User: The target is a NUDIX hydrolase from Luteimonas.

Target sequence: MAKPTVAGPPVVNERGERLLAFHAAHASPPPRPADFALVLASRGSQVLLVRNARRGLWELPGGWIEPGEAAEHCALRELHEESGYRATALRALGWIGIAGTATGNGAPSTGAIFAARIDGEHAFLAGDEISDAALWLPAALPPDTSAIDAWLVARLAMPE

Starting binder: MSKKLKIKLKSTDPEDRAIEEDLLEKFEEKYEEVEKMSPSDPKFEKKRQVLLDYLDYLEYVVEDKEDVKELFKEVDELKFRRR

The two are predicted to dock like this:
Amino acid sequence: MAKPTVAGPPVVNERGERLLAFHAAHASPPPRPADFALVLASRGSQVLLVRNARRGLWELPGGWIEPGEAAEHCALRELHEESGYRATALRALGWIGIAGTATGNGAPSTGAIFAARIDGEHAFLAGDEISDAALWLPAALPPDTSAIDAWLVARLAMPE
Amino acid sequence: MSKKLKIKLKSTDPEDRAIEEDLLEKFEEKYEEVEKMSPSDPKFEKKRQVLLDYLDYLEYVVEDKEDVKELFKEVDELKFRRR
């Protein structure tokens, strides 16, 4: 089989953040304590994205870990807050390092990534931060998906 | 360090490898920036800490961690440099 084309430019999202590092490891800890958590939440073959109200981009559920909060708790909290879904179990998928101006000091941020299965129906309530929540096939994400999030879905949610 | 580092990276997957090579390139760029700064520059220590953060990530992607241990020593020693 012919080798695919060389990877293009670094993955940079619309905020100017660069995907600096990535490690897909079932139980491997990140190189540093995580600053934020992301959830690859799925139902069947579809993954959940939420739409940022201000930017209008689809993103993985997630957010900053609060002081004293475990990364797993942050993942479940953000999933519920942003989409209305709850999950009772998480599986660690890996971590990412992100560099850019988002921190305001040039330091990278480390994100813990979790998988979750979601079941049932939960009413989504749009708010100030999130305008929509919907399920998408990993191979057919909306074109206005944030670039790092789209990369993660392609990398981690594609069929075995 | 004015020369490109000769560090072997772990991944054989092209997409992962591109990220790893970019990480190394960015570390090299930032190292050169800090190396030109005076240790007494008020921004020096913050920029040096960023180098250490990059090395934390690099350690996960190199075949031989000894290559990165030497870089940790080099970055740490920048703060003791005179002129």
């Amino acid at each position: 089989m012919a080798k695919p084309t060389v990877a293009g430019p670094p993955v940079v999202n619309e905020r100017g953040e660069r995907l600096l590092a990535f490690h897909a490891a079932h139980a491997s800890p990140p190189p540093r304590p995580a600053d934020f958590a992301l959830v690859l939440a799925s139902r069947g073959s579809q993954v959940l994205l939420v739409r940022n109200a201000r930017r209008g981009l689809w993103e993985l559920p997630g957010g900053w870990i609060e002081p004293g909060e475990a990364a797993e708790h942050c993942a479940l909290r953000e999933l519920h807050e942003e989409s209305g879904y709850r999950a009772t179990a998480l599986r660690a998928l890996g971590w990412i390092g992100i560099a850019g101006t988002a921190t305001g000091n040039g330091a990278p941020s480390t994100g813990a990534i979790f998988a979750a299965r979601i079941d049932g129906e939960h009413a989504f309530l749009a708010g100030d931060e999130i305008s929509d929540a919907a399920l998408w096939l990993p191979a057919a994400l909306p074109p206005d998906t944030s670039a790092i999030d789209a990369w993660l879905v392609a990398r981690l949610a594609m069929p075995e | 360090m004015s020369k490109k580092l000769k560090i072997k990276l772990k991944s054989t997957d092209p997409e992962d490898r591109a990220i790893e090579e970019d990480l190394l390139e960015k570390f090299e760029e930032k190292y050169e920036e800090v190396e030109k700064m005076s240790p007494s520059d008020p921004k020096f220590e913050k920029k040096r800490q960023v180098l250490l953060d990059y090395l934390d990530y690099l350690e996960y992607v190199v075949e031989d961690k000894e290559d990165v241990k030497e870089l940790f020593k080099e970055v740490d020693e920048l703060k003791f440099r005179r002129r």

Advisor: All structures and binding effects here are computed predictions rather than experimental measurements.

User: The first trial makes D56Y and Y57F in the binder's second helix. D56 rests against the target's R32. Y57 lies among target residues L20, A21, P31, W95, G97 and P108 and hydrogen-bonds to T110. What happens?

Advisor: The result is a large predicted loss, with no reliable bound structure. Phenylalanine lacks the hydroxyl that could bond to T110, and tyrosine at 56 adds bulk beside R32. Either may be responsible.

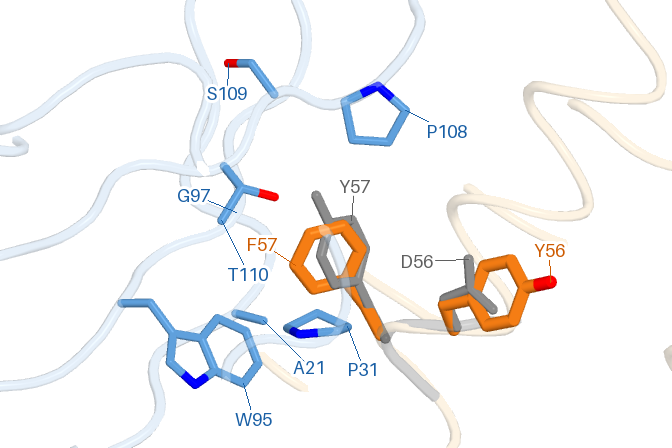
Y57F and D56Y near target P31, W95 and T110, with old side chains gray, new ones orange and target residues blue. These views use one predicted model apiece and draw its polar contacts as dashes; the discussion ignores those that don't recur across predictions.

User: Back on the starting binder, what about I19L and Y54F? I19, in the first helix, touches the target's W151, and Y54, in the second, touches its L20.

Advisor: Predicted affinity falls sharply, and the binder's placement becomes uncertain. Both substitutions are conservative, so the branching of I19 or the hydroxyl of Y54 may matter beyond simple hydrophobicity.

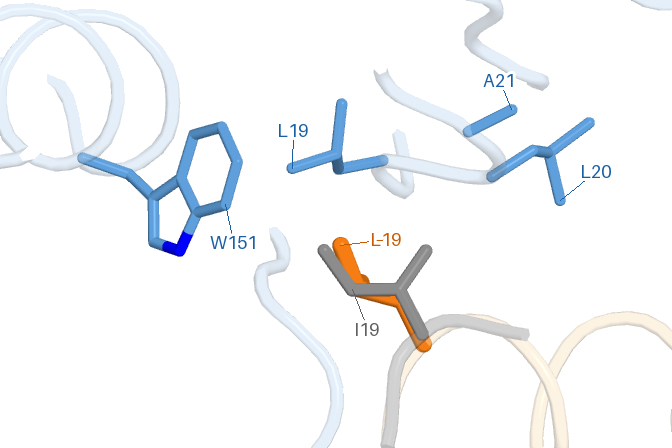
I19L beside target L19, L20, A21 and W151.

User: And L23Q with Y54R? Both original residues lean on the target's L20, from different helices.

Advisor: The pair is predicted to destabilize the complex severely, leaving no trustworthy pose. Polar and charged groups probably make poor cover for that leucine. The starting binder remains the best design so far.

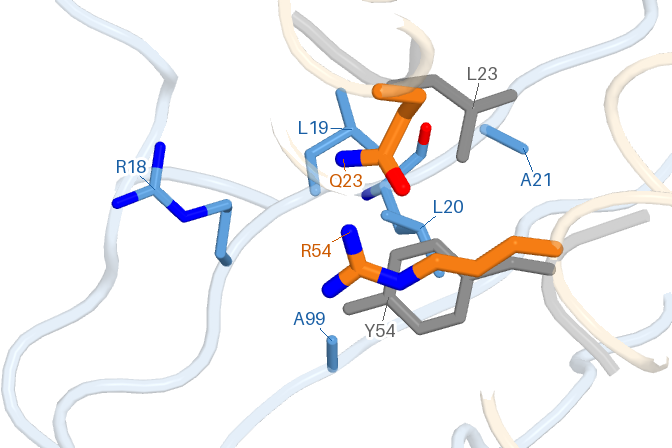
Y54R and L23Q overlaid on the earlier design's pose, near target R18, L20 and A99.

User: Next come K46E and K79R. K46, in the second helix, only grazes the target's N105, and K79, in the third, makes no lasting target contact.

Advisor: Predicted affinity is essentially unchanged, so neither is kept. E46 touches and hydrogen-bonds to N105, which the binder's V50 now also reaches, while R79 still has no steady partner. A bond to a loop at the edge of the site may do little more than replace one to water.

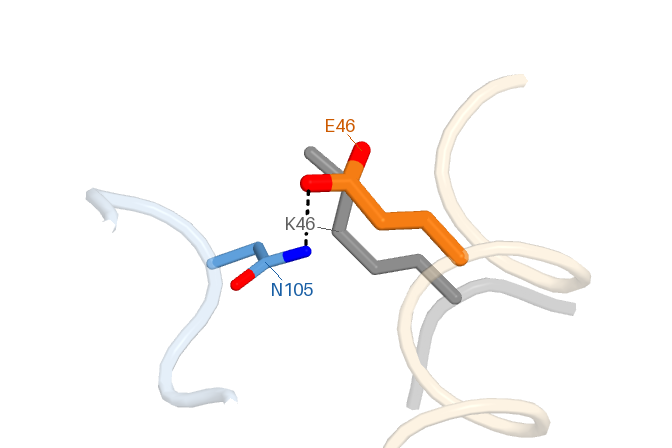
K46E next to target N105.

User: What do T12D and D53M do? T12 sits in a loop without stable target contact. D53, in the second helix, touches the target's R32 and P108 and forms a salt bridge with R32.

Advisor: They bring a clear predicted gain, and this becomes the best design so far. M53 gives up the salt bridge but stays against R32 and P108 and adds the target's A107. D12 has no consistent contact. A flexible, nonpolar side chain plausibly suits this patch, though the trial cannot separate the two substitutions.

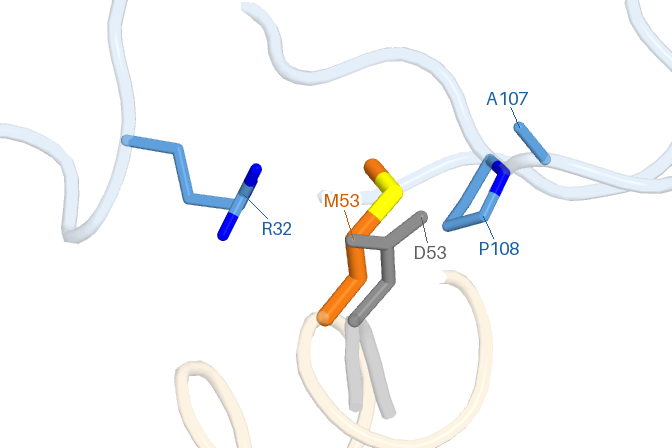
D53M among target R32, A107 and P108.

User: With D12 and M53 carried forward, how do L23I and Y60I fare? L23 contacts the target's L20. Y60, in the second helix, meets its H23, P31 and W95 and hydrogen-bonds to the backbone of P29.

Advisor: Predicted affinity is far lower, and no dependable complex emerges. Isoleucine offers neither a flat face for those target rings nor a hydrogen bond. Its branch near the backbone may also fit poorly at 23.

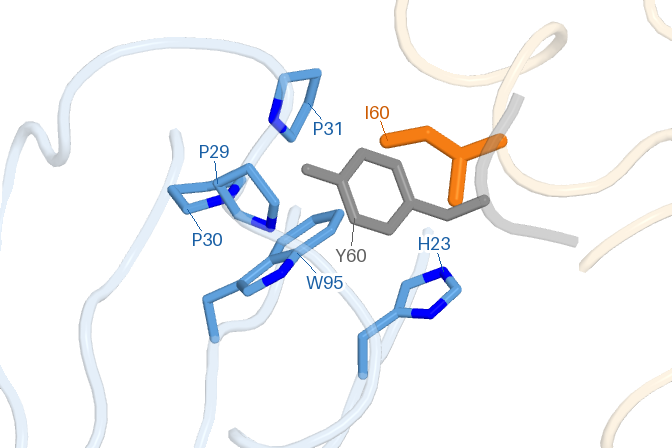
Y60I near target H23, P29, P31 and W95.

User: Suppose the trial is L23F with V50Y. L23 sits against the target's L20, and V50, in the second helix, against its A107.

Advisor: There is a large predicted loss, with the binding arrangement unresolved. Both substitutions add aromatic bulk, and one or both may crowd the helices away from the target.

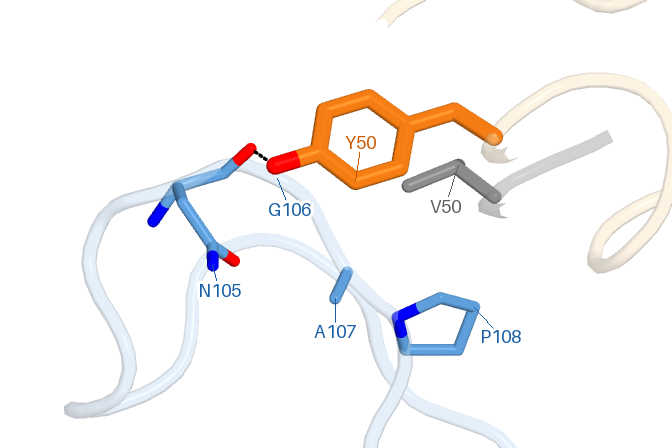
V50Y beside the target loop from N105 to P108.

User: What about E15W and M53Q? E15, in the first helix, touches and hydrogen-bonds to the target's W151 and now forms a salt bridge with its R155. M53 contacts target R32, A107 and P108.

Advisor: Predicted affinity drops steeply. W15 lies against the target's V6, W151 and A154 but loses both polar interactions. Q53 retains R32 and P108 and lets go of A107. The tryptophan's added surface apparently cannot offset the lost polar bonds, the more polar residue at 53, or both.

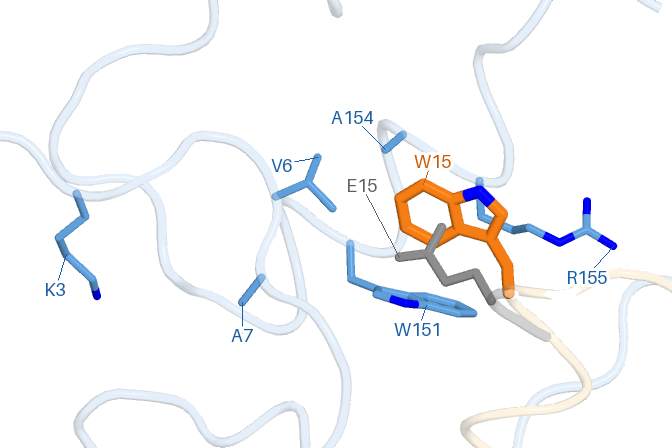
E15W near target V6, W151, A154 and R155.

User: How about I19Y and Y57I? The binder's I19 touches target L19 and W151. Y57 fills the site lined by target L20, A21, P31, W95, G97 and P108, bonding to T110.

Advisor: These are predicted to destabilize the complex greatly, and no convincing pose remains. Isoleucine probably cannot fill the space of Y57 and has no group to bond with T110. Tyrosine may also be the wrong shape at 19.

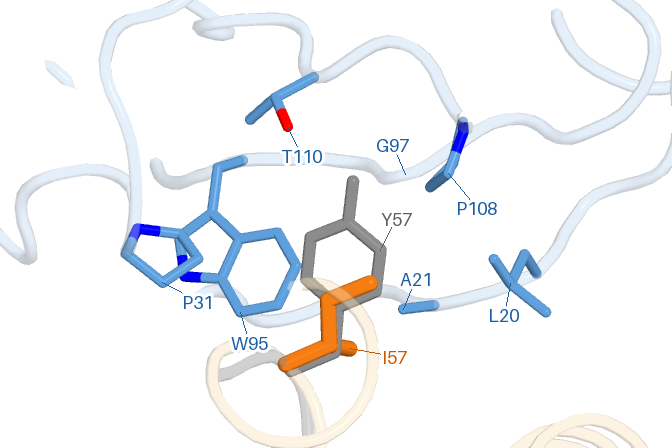
Y57I overlaid on the earlier design's pose, among target L20, P31, W95 and T110.

User: And L23I with M53L? L23 meets the target's L20, while M53 spans its R32, A107 and P108.

Advisor: Again the predicted loss is large, with no settled binding mode. Both positions stay hydrophobic, which points to shape: isoleucine branches earlier than leucine, and leucine is shorter and less pliable than methionine. Which matters more is unknown.

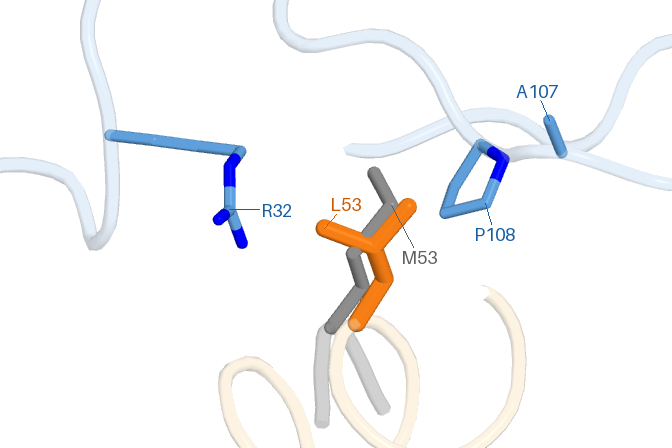
M53L beside target R32, A107 and P108.

User: Take Y54N and Y60L. Y54 now touches the target's L20 and P108. Y60 lies against its H23, P31 and W95 and bonds to the P29 backbone.

Advisor: Predicted affinity falls a long way, and the binder cannot be placed with confidence. Removing both rings likely strips away much of the second helix's contact surface, along with the bond to P29.

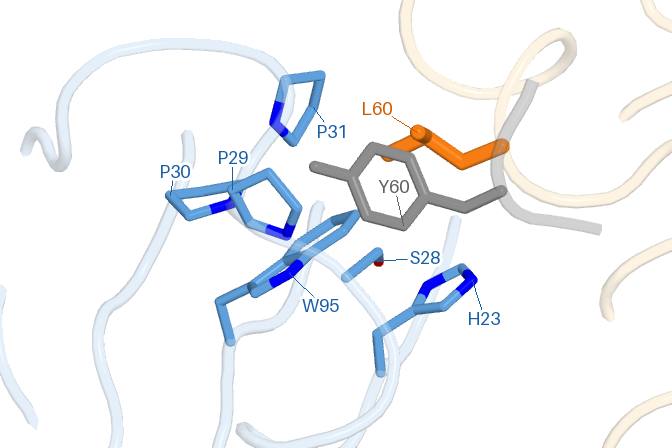
Y60L near target H23, P29, P31 and W95.

User: What happens with E15D and L23V? E15 engages the target's W151 and R155, and L23 its L20.

Advisor: The pair gives a heavy predicted loss and no reliable structure. Each side chain keeps its character but loses a carbon, so one or both may fall short of their partners.

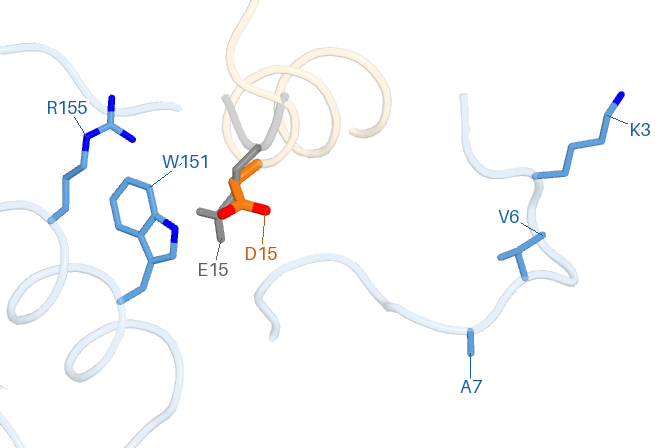
E15D near target W151 and R155.

User: Now consider D16N and K26Y, both in the first helix. D16 forms a salt bridge with the target's R155, and K26 sits near the similarly charged target R18.

Advisor: Predicted affinity holds about level, so the best design so far stays as it is. N16 hydrogen-bonds to R155, and Y26 reaches the target's L20 and A99. The binder's E15 picks up target P9 and its I19 adds L20 and A21, while its Y57 loses L20. Relief of the repulsion at 26 may be offset by the lost salt bridge, or neither may matter much.

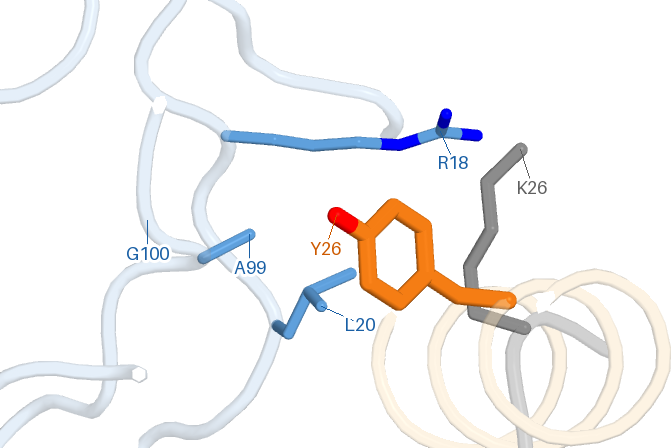
K26Y near target R18, L20 and A99.

User: What of D22R and L23F? D22, in the first helix, forms a salt bridge with the target's R18, and L23 rests on its L20.

Advisor: Predicted affinity is much lower, with no credible pose. Arginine would put a positive charge beside R18. However, L23F also appeared in an earlier large loss, so charge need not be the cause.

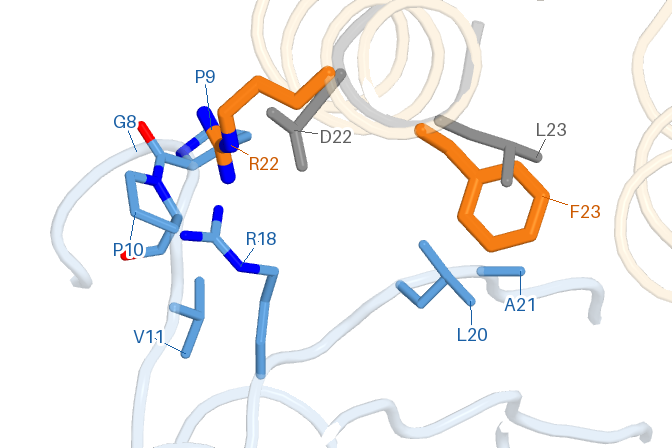
D22R and L23F overlaid on the earlier design's pose, near target P9, R18 and L20.

User: And M53L with Y57H? M53 touches the target's R32, A107 and P108. Y57 nestles around its L20, P31 and W95 and bonds to T110.

Advisor: They are predicted to destabilize the complex strongly, leaving its geometry in doubt. Histidine is smaller and more polar than tyrosine and may neither fill the site nor reach T110. M53L could contribute too.

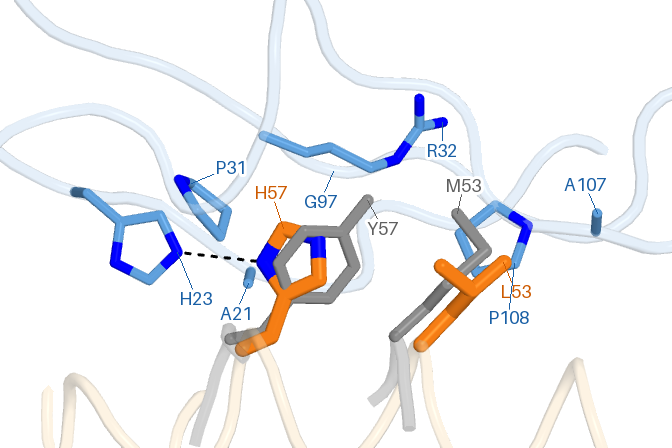
Y57H and M53L near target P31, R32, A107 and P108.

User: How do D22T and K26V fare? D22 pairs with the target's R18 through a salt bridge, while K26 holds a positive charge close to it.

Advisor: Predicted affinity clearly rises, and both are kept. T22 and V26 lie against R18, and V26 also touches the target's A99. The binder's P14 gains a backbone-to-backbone hydrogen bond with target G8, and its R17 meets T5 and A7, while its D13 loses a salt bridge with R155. Compact, uncharged side chains may let the first helix settle closer. Removing K26's charge is probably not the whole explanation, since the trial with K26Y did that without a gain.

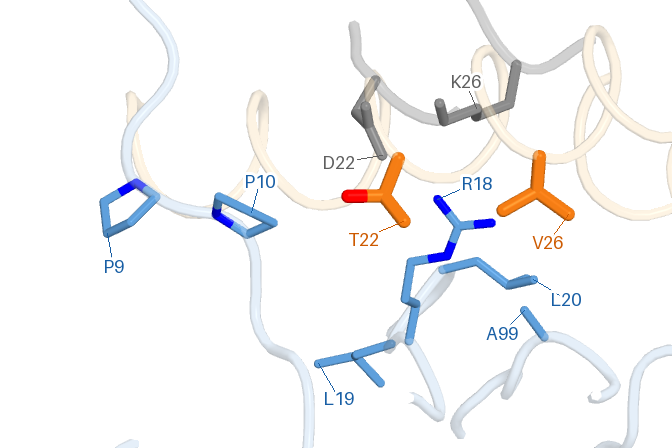
D22T and K26V near target R18, L20 and A99.

User: Which design is best overall?

Advisor: The one carrying T12D, D22T, K26V and D53M, a large predicted gain over the start with a confidently modelled interface. In it, the binder's D12 hydrogen-bonds to target T5, E29 forms a salt bridge with target R18, and Y54 bonds to the target backbone at G100 and G106.

Final binder: MSKKLKIKLKSDDPEDRAIEETLLEVFEEKYEEVEKMSPSDPKFEKKRQVLLMYLDYLEYVVEDKEDVKELFKEVDELKFRRR

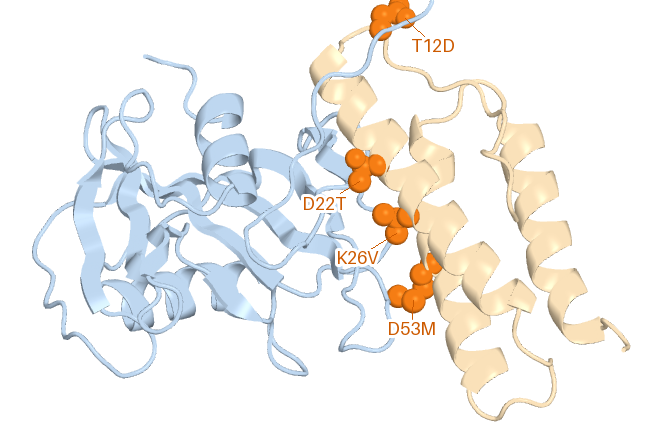
The final complex, with the target pale blue, the binder pale orange and side chains that differ from the start as orange spheres.

User: What does this target want from a binder?

Advisor: The predictions favor tyrosines at binder positions 54, 57 and 60, whose rings cover the target's surface around L20, P31, W95 and P108 while making hydrogen bonds. They favor I19 and L23 against target L19, L20 and W151, and a full-length glutamate at 15 for target W151 and R155. Every trial altering one of these gives a large predicted loss, even with similar residues, though substitutions always come in pairs, so individual blame is uncertain.

The predicted gains come with flexible, nonpolar methionine at 53, by target R32, A107 and P108, and with small, neutral residues at 22 and 26, by target R18. Both gains give up a salt bridge, so fit appears to count for more than charge pairing at those sites. The predictions argue against shrinking the tyrosines or reshaping 19 and 23, and less firmly against bulk at 50 or 56 and positive charge beside the target's R18.